Target, a small CPxCG-related zinc finger protein from Halobacteriales (possibly one domain of it): MDCATCGGDTLLVSAPDLGAYLPGEPETVSVCRSCLSVAPAETEPTDDRTAVAALSTGLPDDPDTALALALFVTLCESLALYRSEIEVLVERIERAGVDPLSALDYLQEDPALDLALDVERRRHQLVQLLD

Starting antibody Fv: VH: QVQLQQSGADLVRPGASVKLSCTASGFTSPVNPQHWVKQRPEQGLEWIGRIFVNEGTAKYAPKFQDKATLTADTSSNTAYLQLSSLTSEDTAVYYCGRIDDDDSWGQGTTLTVSS VL: DIVMTQSQKLMSTSVGDRVSITCKASQIIGNNLAWYQQKPGQSPKPLIYLASFRHTGVPDRFTGSGSGTDFTLTINNVQSDDLADYFCLQQNLKNSTFGAGTKLELK

In silico complex, binder last:
Amino acid sequence: MDCATCGGDTLLVSAPDLGAYLPGEPETVSVCRSCLSVAPAETEPTDDRTAVAALSTGLPDDPDTALALALFVTLCESLALYRSEIEVLVERIERAGVDPLSALDYLQEDPALDLALDVERRRHQLVQLLD
Amino acid sequence: QVQLQQSGADLVRPGASVKLSCTASGFTSPVNPQHWVKQRPEQGLEWIGRIFVNEGTAKYAPKFQDKATLTADTSSNTAYLQLSSLTSEDTAVYYCGRIDDDDSWGQGTTLTVSS
Amino acid sequence: DIVMTQSQKLMSTSVGDRVSITCKASQIIGNNLAWYQQKPGQSPKPLIYLASFRHTGVPDRFTGSGSGTDFTLTINNVQSDDLADYFCLQQNLKNSTFGAGTKLELK
């Protein structure tokens, strides 16, 4: 299906745990192959979550952490609405051994991706917000 | 950039129902809901509720729980505000908007409830 | 329900002045506070989100500050174009609440 944010192709993956941070608490989510935008999906998953980790060498090999990072990128577009979810995701990603802000910098530079997020502006805001 | 276009002004009788629309153009974030706000003449802003257009879940301010119904049509990227059992207290301008980092507001819809 | 109080209903000022508009929440809301400007016949225009972040295109003479329950919108070097109503808004996924508004006018 087409990504609502950028029009790119999407993966459909199971997200029973991470869906709690999205409207409707979906069991399946779409992940955009280009901008990493994560959205609720109503259909059965058609892709293994390992496909998410494979979208960029900047994503962790662990599929759950890769999906959490993609969700973090998505929610950072709406800091006012998702502040508390972002804080929980940051803690979760850090417990998995990944620095989310360093990961954002890495993902911004990956030519395989075209993030909709204004990473330079958001990184600055996140540093202020999370301290 | 998202632009919001609201339905035109409406004049209705007390006791009737009305359905106002708000259509987004352009690509939209699936996690950023559409909000509805009421403003009576010479009064402040009152938050009615919000809806996620792609998913359909709505939340309401307690004052509007029994007055307003929010719905959406994903295929047209349109949110709807239905107001029931109209009285003169419902005479107002109704705005739709996205109230976060990339705010966009519709032009407002004037509703007049008159006998 | 969280009540947002703007104790100043009307403020008179002069071009070039510095004004501070206050907003108080009935319970702790962290920094989940926004400021909006509205001129007669127009839709509300966003100024500040998360207490202190300016929206794109908002002049830097508009500054938001505060956290917890007490918040301030400061307008430095007031321009005639800044004469409007100003509303604070608390927001979260469950609900949002506006303050009653503060009208800024010329002396």

The site was mostly helical, centred on the target's Glu77 to Arg83 and a second stretch from Arg121 to Leu129. Loops around Ala4 and Pro23 and a strand at Val38 to Pro40 bordered it. Binder residues are marked HC (heavy chain) or LC (light chain), numbered sequentially along each chain, and unmarked residues belong to the target. All structures and binding outcomes here were computed, not measured.

The first variant combined HC P33V and HC E55F. HC Pro33 had rested on Leu81, and HC Glu55 on Pro23 and Gly24. Predicted binding strength was far lower than for the starting design, which remained the incumbent. The model could not place the variant reliably, so there were no new contacts to interpret and neither change could be singled out.

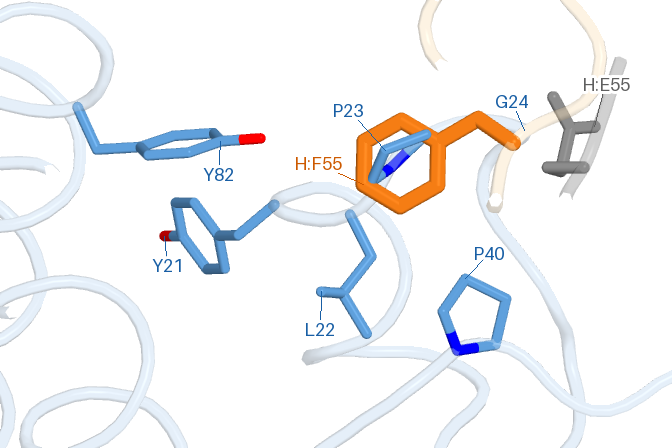
HC E55F overlaid on the earlier design's pose near Pro23, Gly24 and Pro40, with the old side chain gray, the new one orange and target residues blue. Each close-up shows one of several predicted models, with close polar atoms joined by dashes; the text follows the consensus of the predictions, so the two can differ.

LC G30K added a side chain in CDR-L1, where the glycine had made no consistent contact. Carrying it, the binder formed a stronger predicted interaction, and this variant became the incumbent. The lysine made a salt bridge with Glu87, while LC Leu50 lost touch with Leu129. Reaching a previously unused acidic residue probably explained the gain.

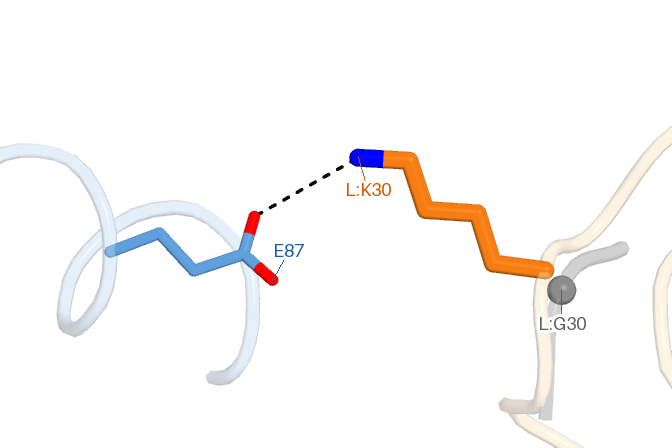
LC G30K and the target's Glu87.

Next came LC N32D with LC F53I. LC Asn32 had only grazed Ala80 and Arg83, while LC Phe53 lay against Gln125 and Gln128. This binder was expected to bind far less avidly than the incumbent. The aspartate formed a salt bridge with Arg83, but the isoleucine merely brushed Gln125. Losing a flat ring across the two glutamines may have outweighed the new charge pair, although the changes were not separated.

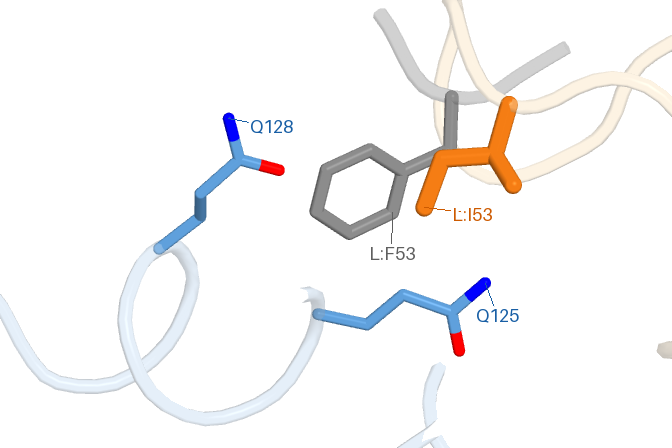
LC F53I beside Gln125 and Gln128.

HC D101P was paired with LC L93M. HC Asp101, in CDR-H3, had touched Ser78, hydrogen bonded to the Leu79 backbone and formed a salt bridge with Arg122. LC Leu93 had contacted Tyr82. The model suggested that the pair hindered recognition. Proline sat against Glu77, Ser78 and Arg122 without either polar bond, and methionine touched Leu81. The missing carboxylate was a plausible cause, but the methionine could have contributed.

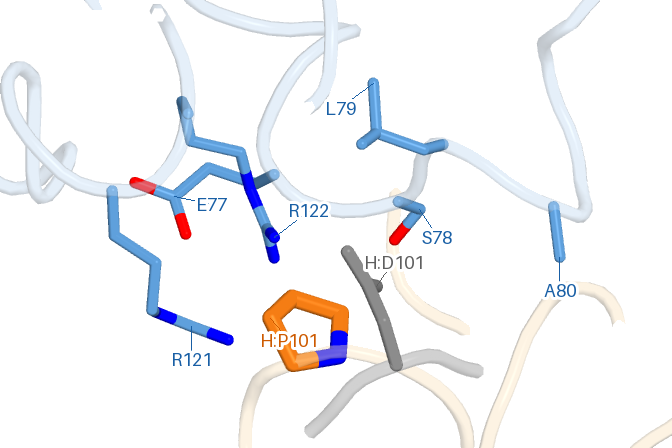
HC D101P among Ser78, Leu79 and Arg122.

LC L50I altered a CDR-L2 leucine that lay on Leu79 and Ala80. Computed binding strength was about level with the incumbent, so the leucine stayed. Isoleucine kept both contacts and reached Leu129, as did LC Phe53. This hydrophobic patch apparently accepted either branching pattern.

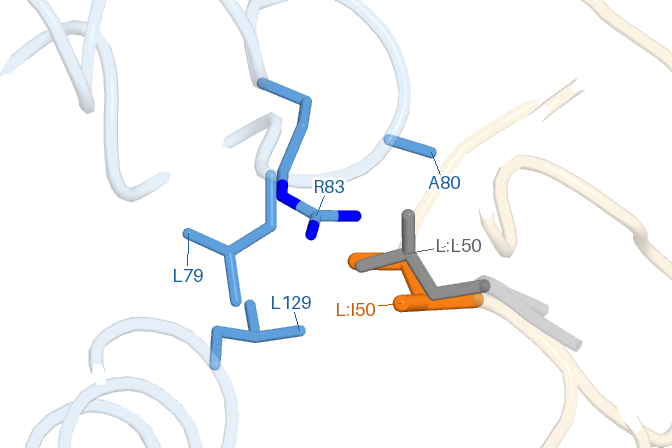
LC L50I with Leu79, Ala80 and Leu129.

HC V31N and HC E55Q were made together. HC Val31 had contacted Thr74 and Tyr82, with a hydrogen bond from its backbone to Tyr82, and HC Glu55 had touched Pro23. With these changes the modelled interaction was stronger, and both were carried forward. Asparagine kept the Tyr82 interactions and added a hydrogen bond to the Val38 backbone, while glutamine settled on Pro40. An amide suits an exposed strand backbone, and removing a negative charge may have helped against this acidic target. Either change could have supplied the gain.

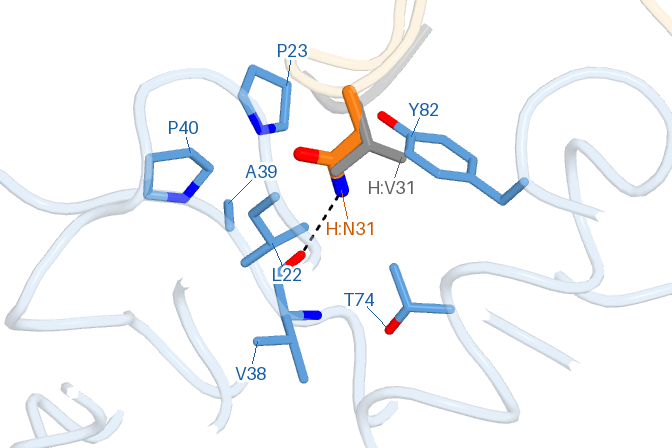
HC V31N with Val38, Thr74 and Tyr82.

Another variant joined HC N31T to HC P33A in CDR-H1. The asparagine had bonded to Val38 and Tyr82, and the proline had sat on Leu81. The binder was predicted to bind much less avidly. Threonine held on to Tyr82 but lost the Val38 bond, and alanine hardly reached Leu81. Both losses may have mattered, along with the stiffness that proline gives a loop.

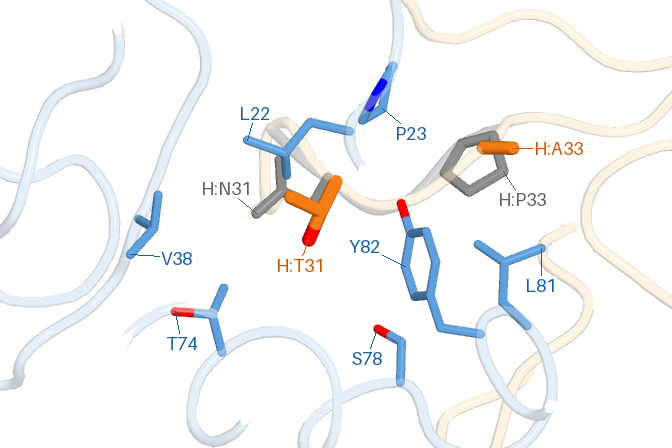
HC N31T and HC P33A near Val38, Leu81 and Tyr82.

HC F27L and HC F52L replaced the rings that contacted Thr5 and Pro23, respectively. According to the model, this greatly hindered recognition. HC Leu27 only skimmed Ala4 and Thr5, while HC Leu52 still touched Pro23. Aromatic faces stack well on proline, so that surviving contact may have been poorer, though the cost could not be divided between the positions.

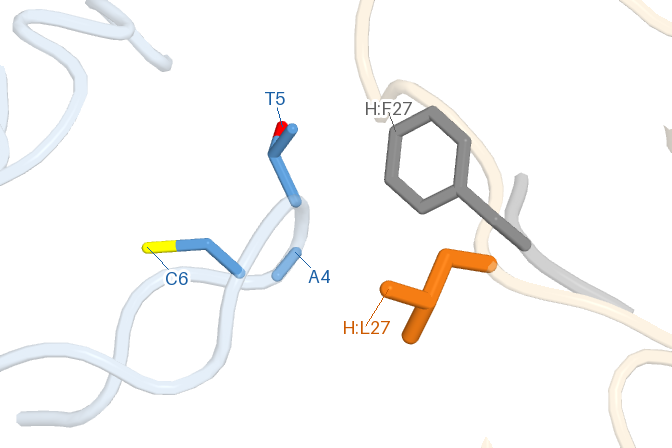
HC F27L near Ala4, Thr5 and Cys6.

HC F27I with HC F52M changed the same phenylalanines on Thr5 and Pro23. Predicted binding strength was far below the incumbent's. Isoleucine made no lasting contact, methionine stayed on Pro23, and HC Ser29 gained a hydrogen bond to Glu77. Hydrophobicity alone seemed insufficient at one or both positions.

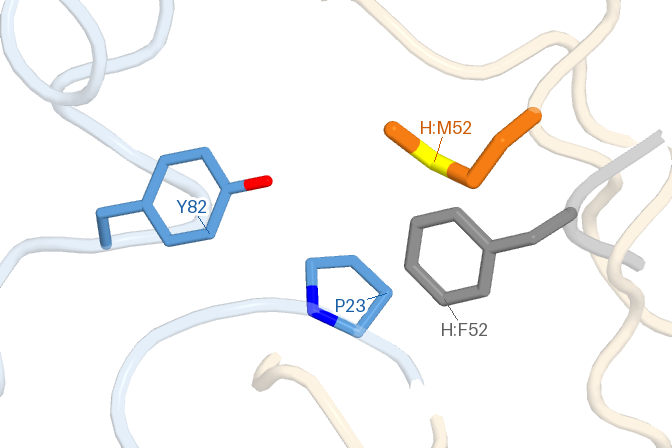
HC F52M with Pro23 and Tyr82.

HC F27M then changed only the ring on Thr5. The computed interaction roughly matched that of the incumbent, which was retained. Methionine scarcely touched Thr5, so close packing there appeared dispensable. That cast suspicion on HC position 52 in the preceding pairs, although leucine and isoleucine at HC position 27 might have behaved differently from methionine.

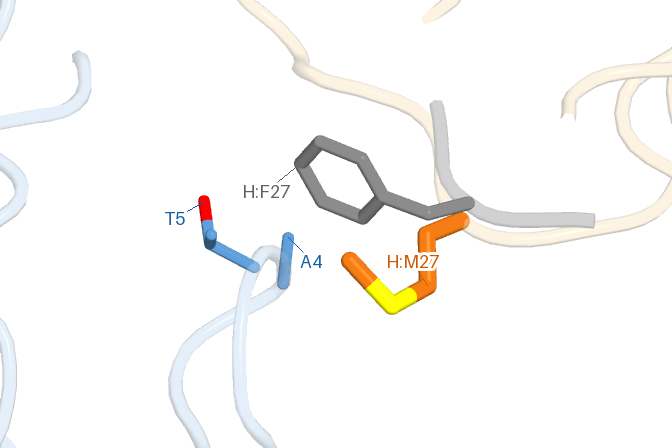
HC F27M beside Ala4 and Thr5.

LC L50Y was combined with LC L93I. In the incumbent, LC Leu50 covered Leu79, Ala80, Arg83 and Leu129, and LC Leu93 covered Leu81 and Tyr82. The variant was expected to bind far less avidly. Tyrosine hydrogen bonded to Arg83 and kept Leu129 but left Leu79 and Ala80, and LC Asn31 lost its own bond to Arg83. Isoleucine retained only Tyr82. Reduced cover of the hydrophobic Leu79 to Leu81 stretch, through either change, was the likely cost.

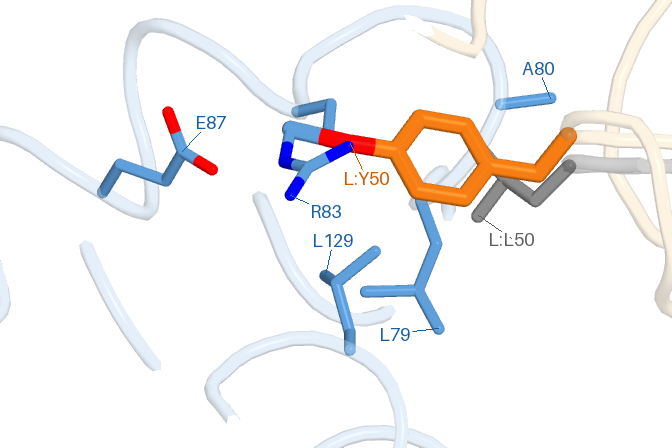
LC L50Y near Leu79, Ala80, Arg83 and Leu129.

LC F53Y added a hydroxyl to the ring lying on Gln125 and Gln128. The model suggested little effect on recognition, and the change was not kept. Tyrosine preserved both contacts and hydrogen bonded to Gln128, but HC Asp101 lost its bond to the Leu79 backbone. The gain and loss may have cancelled, or the exposed new bond may have offered little over one to water.

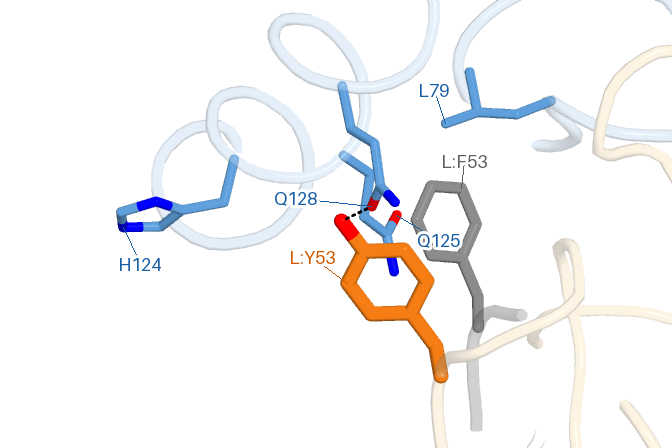
LC F53Y with Gln125 and Gln128.

HC P33D replaced just the proline on Leu81. Modelled binding strength was lower than for the incumbent. Aspartate still touched Leu81, while HC Phe27 came away from Thr5. A carboxylate is a poor partner for leucine, but valine and alanine had also appeared here in variants that fared badly. The common thread may have been loss of proline's shape and rigidity.

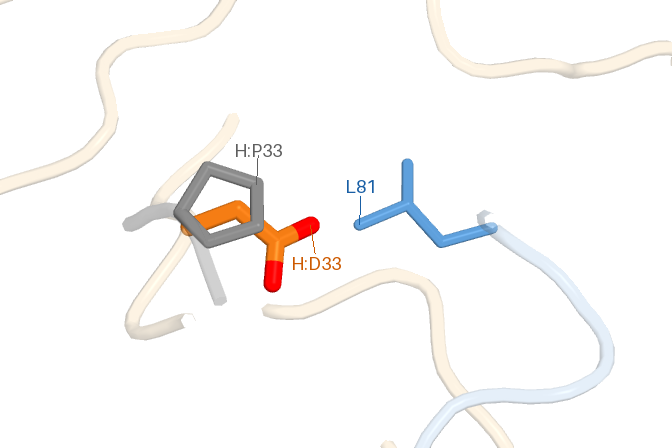
HC P33D next to Leu81.

HC I99L was tried with LC N32D. HC Ile99 had no regular target contact, and LC Asn32 now lay against Arg83. Carrying both, the binder formed a stronger predicted interaction and became the incumbent. Aspartate added a salt bridge to Arg83, LC Lys30 moved against that arginine, and LC Tyr49 gained Ala80. The salt bridge was the most visible explanation, though the leucine, still out of contact, might have adjusted CDR-H3. The result also made LC F53I the likelier source of the earlier drop with LC N32D.

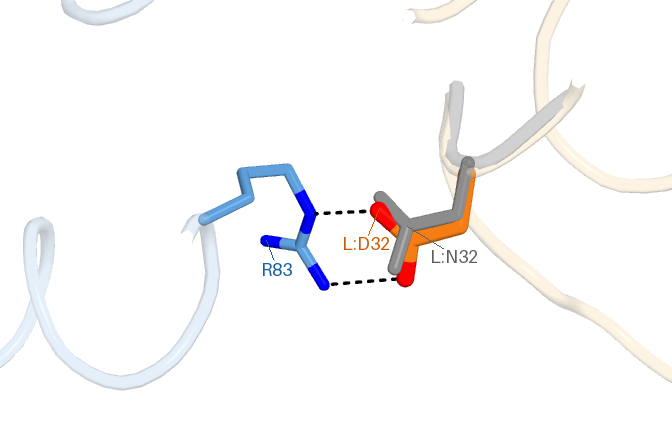
LC N32D and the target's Arg83.

HC D102R and LC L93R introduced two positive charges. HC Asp102 had formed a salt bridge with Arg121. LC Leu93 had lain on Leu81 and Tyr82, sharing a backbone hydrogen bond with Leu81. The binder was predicted to bind less avidly. The HC arginine paired with Glu77 and the LC arginine with Glu85, but the old contacts went, as did the bonds from HC Asp101 to the Leu79 and Ala80 backbone. The new salt bridges apparently did not repay those central losses.

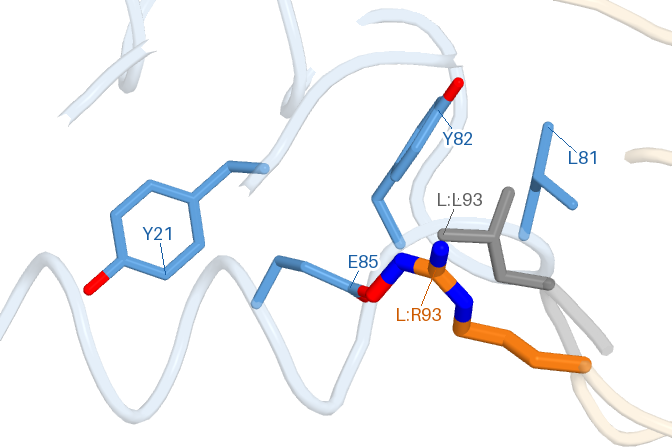
LC L93R near Leu81, Tyr82 and Glu85.

HC D102R was also paired with LC N31K. The aspartate had bridged to Arg121, whereas LC Asn31 had only brushed Arg83 and Leu129. The model suggested essentially unchanged recognition, so the incumbent stood. Arginine lightly touched Glu77 and Ala116, and lysine grazed Leu129. Unless the lysine compensated in some way the contacts did not show, the Arg121 bridge was expendable. That pointed toward LC L93R as the costlier change in the previous variant.

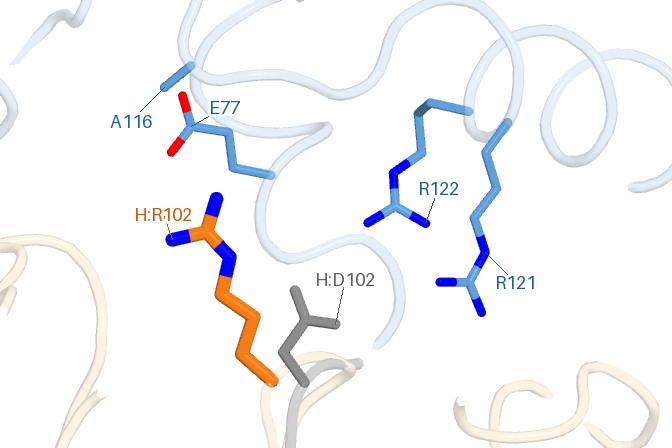
HC D102R among Glu77, Ala116 and Arg121.

The best design carried HC V31N, HC E55Q, HC I99L, LC G30K and LC N32D. It had a confidently modelled interface and was predicted to bind far better than the start: VH: QVQLQQSGADLVRPGASVKLSCTASGFTSPNNPQHWVKQRPEQGLEWIGRIFVNQGTAKYAPKFQDKATLTADTSSNTAYLQLSSLTSEDTAVYYCGRLDDDDSWGQGTTLTVSS VL: DIVMTQSQKLMSTSVGDRVSITCKASQIIKNDLAWYQQKPGQSPKPLIYLASFRHTGVPDRFTGSGSGTDFTLTINNVQSDDLADYFCLQQNLKNSTFGAGTKLELK

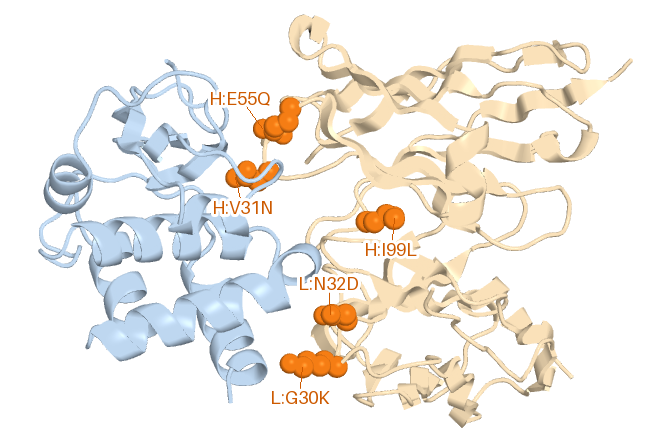
The final complex, with the target pale blue, the binder pale orange and side chains that differ from the start as orange spheres.

Overall, the predictions favored close, nonpolar cover of the target's Leu79 to Tyr82, provided by proline at HC position 33, leucine or isoleucine at LC position 50, and leucine at LC position 93. They also appeared to favor aromatic rings at HC position 52, against Pro23, and at LC position 53, across Gln125 and Gln128, although that evidence came largely from paired changes.

Around this core, the favored polar groups were HC Asp101 for Arg122 and the Leu79 and Ala80 backbone, LC Asp32 for Arg83, and the amides of HC Asn31 and HC Gln55 along the Val38 to Pro40 strand. LC Tyr49 supplied hydrogen bonds to Arg121, Arg122 and Gln125. Lysine was favored at LC position 30, though its original Glu87 bridge was absent from the final model, where it sat close to the like-charged Arg83. HC positions 27 and 102 and LC position 31 looked more forgiving.

The predictions argued against placing charges next to Leu81, removing the rings on Pro23 and the glutamines, or giving up central packing and backbone bonds for an extra polar contact at the rim.